User: The target is a bacterial CdiI immunity protein domain-containing protein: MSEVNYRASIFHYLEGMSDLKNQSEIGAVEAFCIWFDDLYYPCFDSSVYNHGVYEEGLEIFRSCFSEEELKAMSNYHNFIDSIVDEFVVERDWPEIQNDPNWIQLTEEAKIAVNAFNQ

The starting minibinder, 92 residues long, is: SNVDLDLDELRRIVEDLVSRGDVDGLARFFRDLADYLEERGAEEATKKAETVYNYIEQFLKKDAGEGGMQYFKRAVRMLFYRLLKEIHKAQQ

Folding the sequences together gives this model.
């Protein structure tokens, strides 16, 4: 059985995103794919539709977090989802990091990290 | 909106196209889907479908290598799932 720690993986990602100065230069699209496809997908995929097959997996995922952590993750998700469309066009890294919406994404990540540290 | 789409069928079509690396097929599919959604007034879904289409068109203009194709497939899947959520909302 996988011992993948959902909480640790989410926290590590959010910590990396929360530090604008030291962010990994992987680009915006890769940062989105990691969040949507690798990390938050149990909540994201289930929210599109639920055929009963995903309900147990979603409950297992959610059980790894406090309600405060889940709320912070949901807030981060809603924000990152609101900006995806403007960042999927090729942009150089300095331009991305100076974009007010990217900077706000960093702040949303900081808020989430704080919730995890409670 | 009067959007009436089978989300499971859309998922099967896109996954088949992505798995085969049929970039031209993907462009045509998402162009047609965006047009369908626009005609039905599904504004948010239309935006997301156009986002996927525009991303695919940018890829077609580049001569990306092997890593570029894997990266492309991953991004298209992510953008498509966001679009599926909007289509689902439009049908509620």
């Amino acid at each position: 059985m996988s011992e993948v720690n959902y909480r640790a993986s989410i926290f590590h990602y959010l910590e990396g995103m929360s530090d604008l100065k030291n962010q990994s230069e992987i680009g915006a699209v890769e940062a989105f794919c990691i969040w949507f496809d690798d990390l938050y997908y149990p909540c994201f995929d289930s929210s599109v539709y639920n055929h009963g097959v995903y309900e147990e997996g979603l409950e297992i995922f959610r059980s790894c977090f406090s309600e405060e952590e889940l709320k912070a993750m949901s807030n981060y998700h809603n924000f990152i989802d609101s900006i995806v469309d403007e960042f999927v066009v090729e942009r150089d890294w300095p331009e991305i990091q100076n974009d007010p919406n990217w900077i706000q994404l960093t702040e949303e990540a900081k808020i989430a990290v704080n919730a995890f540290n409670q | 909106s009067n959007v009436d789409l089978d989300l499971d069928e859309l998922r099967r079509i896109v996954e088949d196209l992505v798995s085969r690396g049929d970039v031209d097929g993907l462009a045509r599919f998402f162009r047609d889907l965006a047009d369908y959604l626009e005609e039905r007034g599904a504004e948010e879904a239309t935006k997301k479908a156009e986002t996927v289409y525009n991303y695919i068109e940018q890829f077609l203009k580049k001569d990306a290598g092997e890593g570029g194709m894997q990266y492309f497939k991953r991004a298209v899947r992510m953008l498509f799932y966001r679009l599926l959520k909007e289509i689902h909302k439009a049908q509620q």

Where do they meet?

Expert: At a mostly helical target site that mixes hydrophobic residues (Phe32, Cys33, Phe36, Val84, Val88) with acidic ones (Glu30, Asp38, Asp45, Asp81, Asp85, Glu90). Every structure and binding outcome here is computed, not measured.

User: Binder Tyr71 lies against target Val29 and Glu30, hydrogen-bonding to the latter's backbone. How would binding shift with Tyr71→Arg?

Expert: It is predicted to strengthen, making this the running best, on which the next round builds. Arg71 only grazes target Glu30, but binder Gln58 and Lys62 gain contacts with target Glu90. Positive charge may suit this acidic surface.

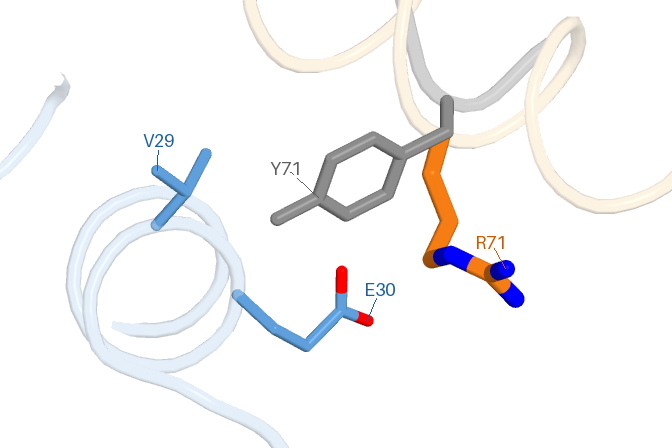
Tyr71→Arg beside target Val29 and Glu30, with the old side chain gray, the new one orange and target residues blue. Only one of the repeated predictions is pictured each time, with dashes for its possible hydrogen bonds; the text counts only contacts that most of the models share.

User: Next is Thr51→Val + Met78→Phe + Tyr81→Phe. Binder Thr51 hydrogen-bonds to target Asp85, Met78 touches target Cys33, Phe36 and Asp37, and Tyr81 meets target Phe44 and Asp45. True or false: this variant binds less tightly.

Expert: False; it is predicted to bind more tightly, and all three mutations carry forward. Val51 touches target Asp85 and Val88, Phe78 nestles among target Phe32, Cys33, Phe36 and Val84, and Phe81 keeps its neighbors but loses a hydrogen bond. Fuller hydrophobic packing may help, though no single mutation can be credited.

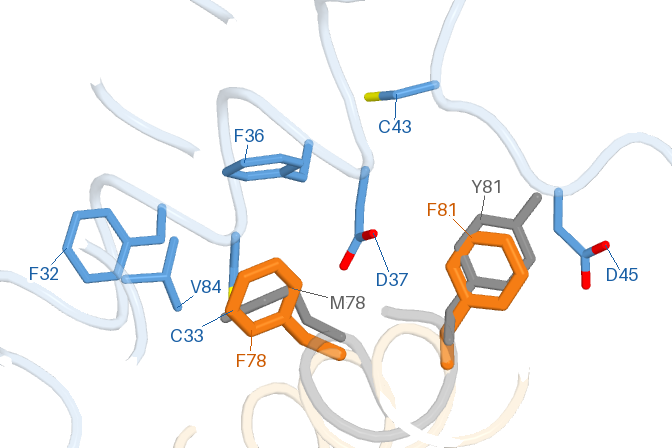
Met78→Phe + Tyr81→Phe among target Phe32, Cys33, Phe36, Asp45 and Val84.

User: Binder Phe81 rests on target Phe44 and Asp45. Does Phe81→Asn undermine the running best?

Expert: Yes, predicted binding weakens. Asn81 merely brushes target Asp37, suggesting that the ring's packing against the target loop matters.

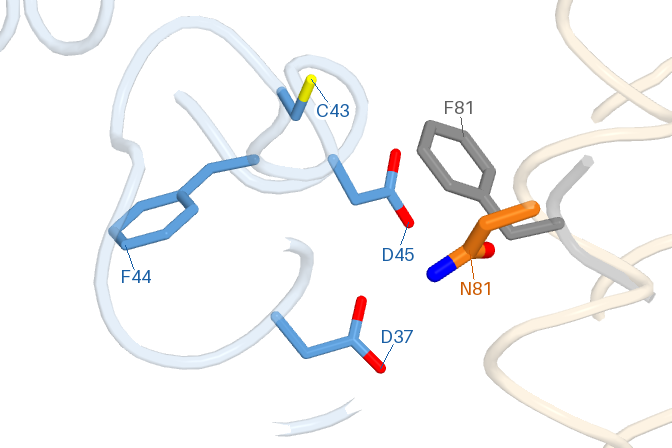
Phe81→Asn near target Asp37, Phe44 and Asp45.

User: Binder Gln58 contacts target Val89 and Glu90, while Ala75 skims target Val29 and Cys33. Does Gln58→Met + Ala75→Arg + Phe81→Tyr enhance binding?

Expert: No, predicted binding drops sharply, with no reliable bound arrangement. Earlier designs accommodate Tyr81, so suspicion falls on the other mutations, perhaps crowding by Arg75.

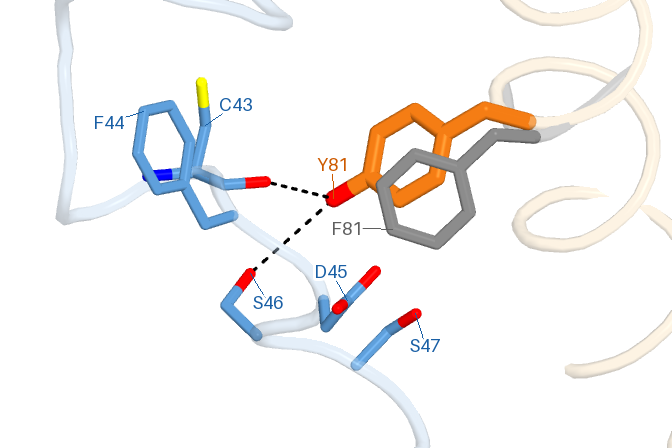
Phe81→Tyr near target Phe44, Asp45 and Ser47.

User: Binder Asp16 has no lasting target contact, whereas Gln58 hydrogen-bonds to target Glu90's backbone. Is Asp16→Ser + Gln58→Glu + Phe81→Lys bad news?

Expert: Yes, modelled binding is weaker. Glu58 still touches target Glu90 but loses the hydrogen bond, and Lys81 trades loop packing for a salt bridge to target Asp37. That trade, or repulsion between the glutamates, could be responsible.

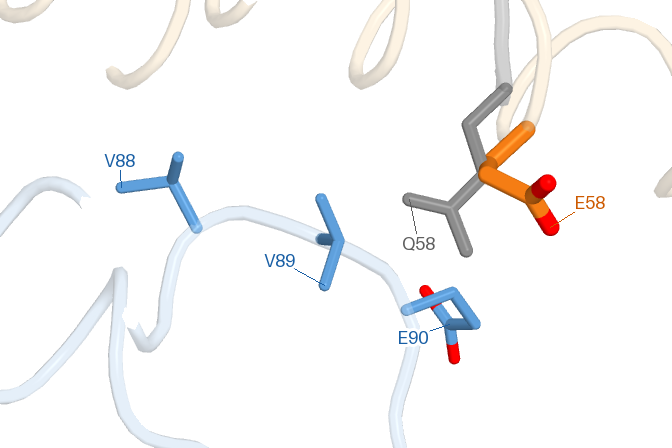
Gln58→Glu beside target Val88, Val89 and Glu90.

User: Binder Leu79 sits against target Val88. How would binding shift with Leu79→Ile?

Expert: It is predicted to weaken greatly. Ile79 still touches target Val88, while binder Phe81 loses target Phe44. The contacts hardly explain so large a drop; branching nearer the backbone may disturb how the helix sits.

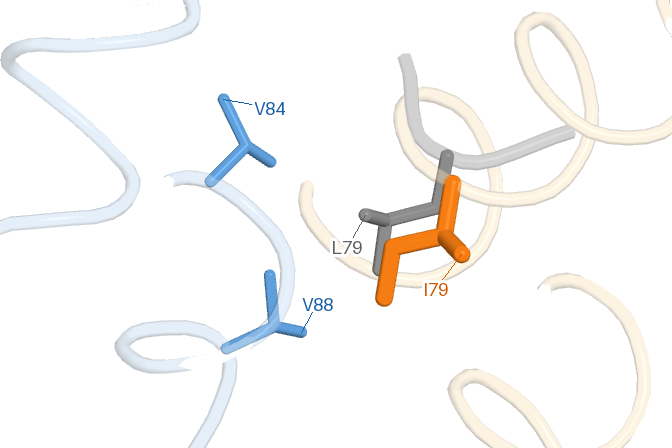
Leu79→Ile beside target Val84 and Val88.

User: Binder Lys48 forms a salt bridge with target Asp85, and Tyr55 grazes target Val29 and Val88. True or false: Lys48→Arg + Tyr55→Phe + Phe81→His loosens binding.

Expert: True, by a wide predicted margin. Arg48 keeps the bridge and Phe55 leans on target Val88, but His81 finds no steady partner, and binder Arg82 loses its hydrogen bond to target Asp81. Those losses plausibly dominate.

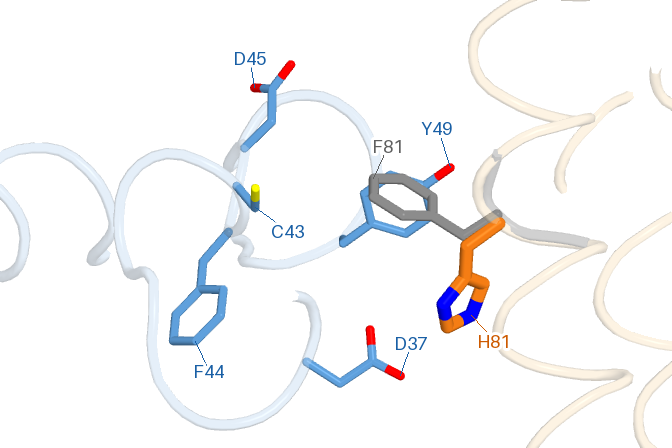
Phe81→His near target Asp37, Phe44 and Asp45.

User: Does Lys48→Glu + Leu79→Gln + Phe81→Leu, changing residues that meet target Asp85, Val88 and Phe44 respectively, undermine the running best?

Expert: Yes, severely in the prediction, which yields no trustworthy complex. Glu48 may repel target Asp85, and polar Gln79 probably suits target Val88 poorly.

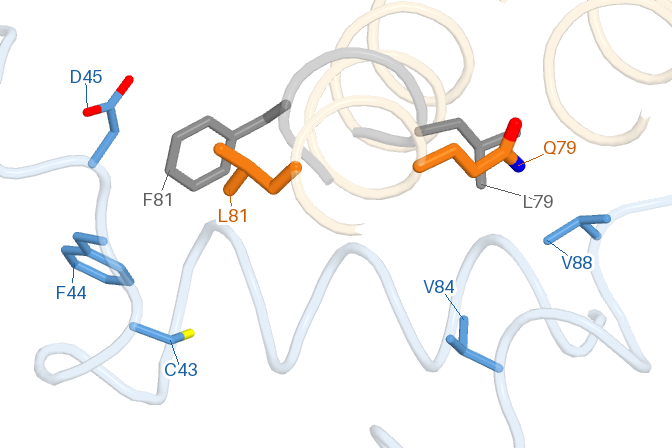
Phe81→Leu + Leu79→Gln near target Phe44, Asp45 and Val88.

User: Binder Lys62 pairs with target Glu90, and Arg71 brushes target Glu30. Does Lys62→Ile + Arg71→Phe + Leu79→Val enhance binding?

Expert: No, computed binding is far poorer and the binder's placement uncertain. Removing two positive charges could hurt, as could valine's isoleucine-like branching.

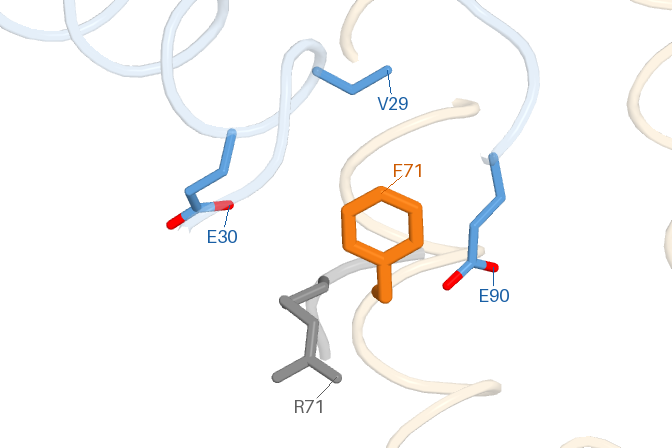
Arg71→Phe with target Val29, Glu30 and Glu90.

User: Binder Phe78 occupies the hydrophobic patch, while Arg82 forms a salt bridge with target Asp81 and touches target Val84. Is Arg71→Lys + Phe78→Asn + Arg82→Val bad news?

Expert: Yes, predicted binding falls steeply, leaving no dependable docking. Losing the aromatic packing and salt bridge together is a likely cause.

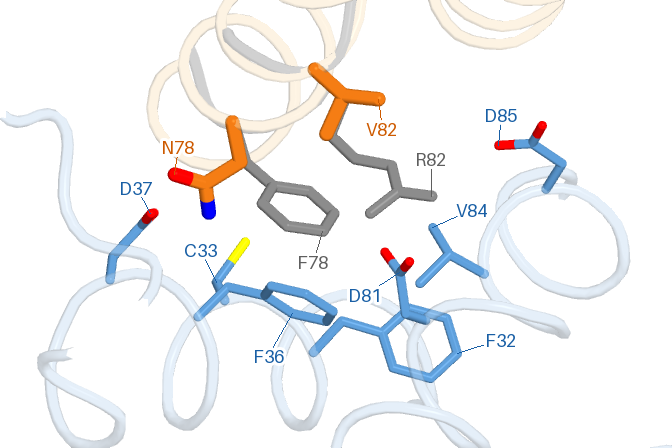
Phe78→Asn + Arg82→Val, overlaid on the earlier design's pose, near target Phe36, Asp81 and Val84.

User: Binder Arg82 also hydrogen-bonds to target Asp81's backbone. True or false: the Arg82→Lys variant binds less tightly.

Expert: True, much less tightly by prediction, with no convincing bound position. Charge alone seems insufficient; arginine's broad guanidinium group can reach backbone and side chain together, which lysine may not manage.

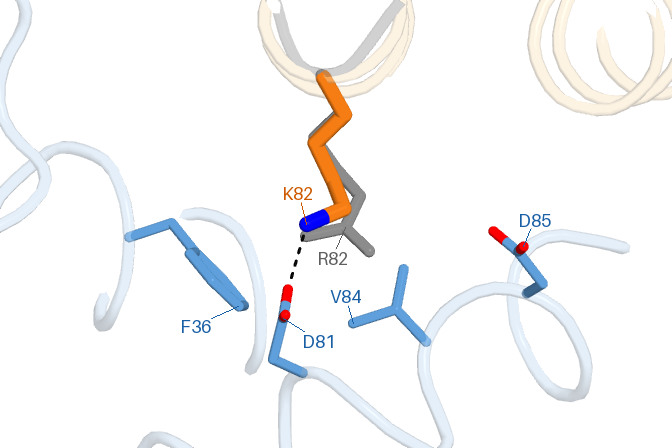
Arg82→Lys near target Asp81, Val84 and Asp85.

User: Binder Arg11 pairs with target Asp45 and hydrogen-bonds to target Ser47. Does Arg11→Tyr + Ala75→Ile + Phe81→Arg undermine the running best?

Expert: Yes, expected binding suffers heavily. Ile75 reaches target Val29 and Arg81 meets target Asp37 and Tyr49, but Tyr11 holds nothing steadily. The new contacts apparently cannot replace the grip around target Asp45.

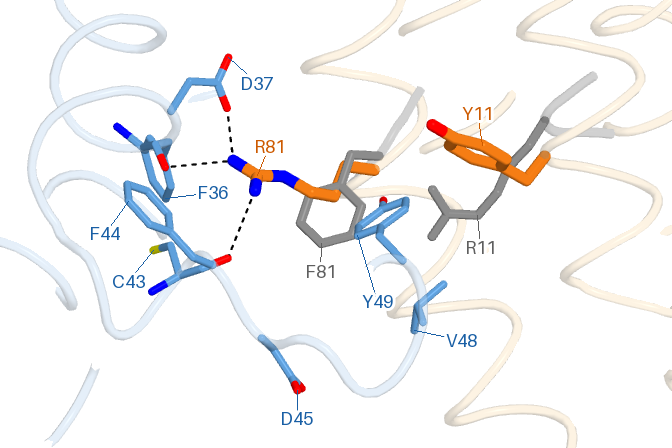
Phe81→Arg + Arg11→Tyr near target Asp37, Phe44, Asp45 and Tyr49.

User: Binder Val51 touches target Asp85 and Val88. Does Val51→Ile enhance binding?

Expert: No, predicted binding is about the same, so Val51 stays. Isoleucine meets the same partners, and its extra carbon seems to add little.

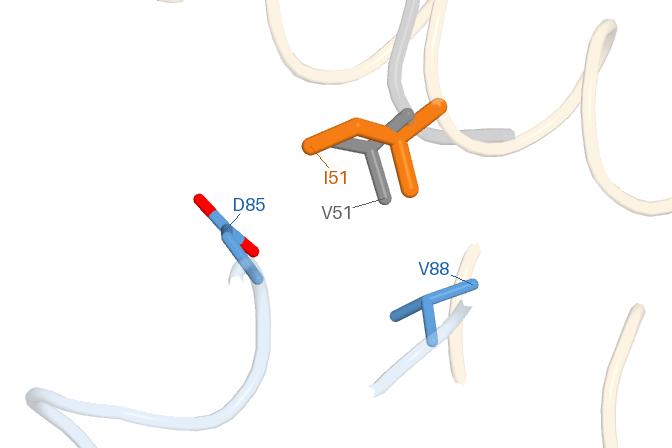
Val51→Ile beside target Asp85 and Val88.

User: Binder Arg11, Arg74 and Arg82 form salt bridges with target Asp45, Asp38 and Asp81 respectively. Is Arg11→Lys + Arg74→Asn + Arg82→Gln bad news?

Expert: Yes, modelled binding is much weaker, and no credible complex emerges. Neutralizing two arginines that face acids probably contributes, though their effects cannot be separated.

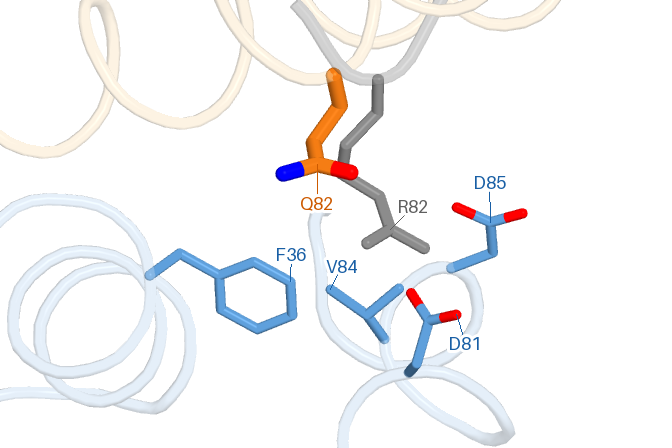
Arg82→Gln near target Asp81, Val84 and Asp85.

User: How would binding shift with Val51→Pro + Arg71→Lys + Phe78→Tyr, at positions facing target Asp85, Glu30 and the hydrophobic patch respectively?

Expert: It is expected to weaken drastically, with the interface unresolved. Proline may disrupt its helix, and tyrosine may bury an unpaired hydroxyl.

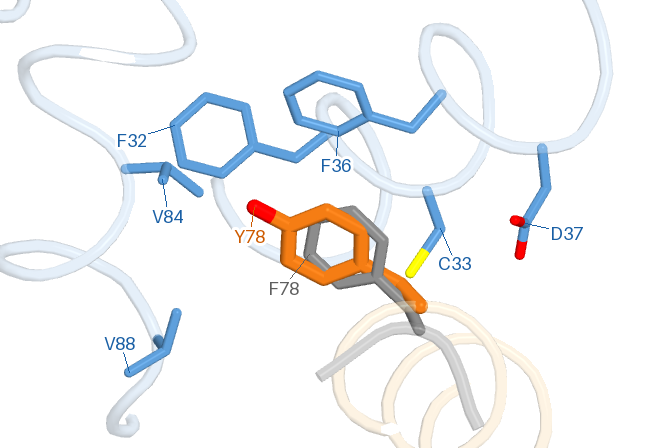
Phe78→Tyr among target Phe32, Cys33, Phe36 and Val84.

User: Binder Asp16 and Gly65 lack steady target contacts, and Arg71 skims target Glu30. True or false: Asp16→Ser + Gly65→Asp + Arg71→Leu loosens binding.

Expert: False; predicted binding tightens, and these mutations are kept. Leu71 settles against target Glu30, and binder Arg74 gains a hydrogen bond to target Cys33's backbone, though Val51 loses target Val88. Ser16 and Asp65 make no lasting target contact, so leucine's packing is a plausible but untested explanation.

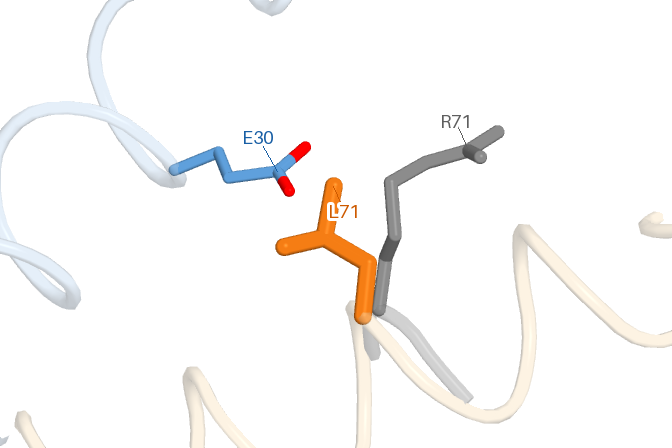
Arg71→Leu beside target Glu30.

User: Which design is best overall?

Expert: This last one, predicted to bind far better than the start. It carries Asp16→Ser + Thr51→Val + Gly65→Asp + Tyr71→Leu + Met78→Phe + Tyr81→Phe: SNVDLDLDELRRIVESLVSRGDVDGLARFFRDLADYLEERGAEEATKKAEVVYNYIEQFLKKDADEGGMQLFKRAVRFLFFRLLKEIHKAQQ

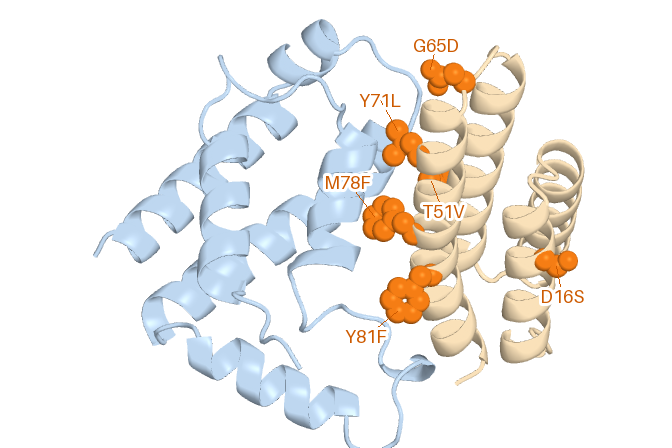
The final complex, with the target pale blue, the binder pale orange and mutated side chains as orange spheres.

User: What does this target want from a binder?

Expert: The predictions favor a hydrophobic face on the binder's fourth helix: Phe78 against target Phe32, Cys33, Phe36 and Val84, Leu79 against target Val88, and Phe81 against the target's Asp45 loop. Around it they favor positive side chains, with binder Arg11, Lys48, Arg74 and Arg82 meeting target Asp45, Asp85, Asp38 and Asp81 respectively. The best design also has Gln58 hydrogen-bonding to the target backbone and leucine at 71, while valine and isoleucine serve about equally at 51.

The clearest things to avoid, each predicted to hurt alone, are asparagine at binder position 81 and the seemingly conservative Leu79→Ile and Arg82→Lys. Polar residues at 78, charges at 81 and proline at 51 also look unfavorable, though only on evidence from combined mutations.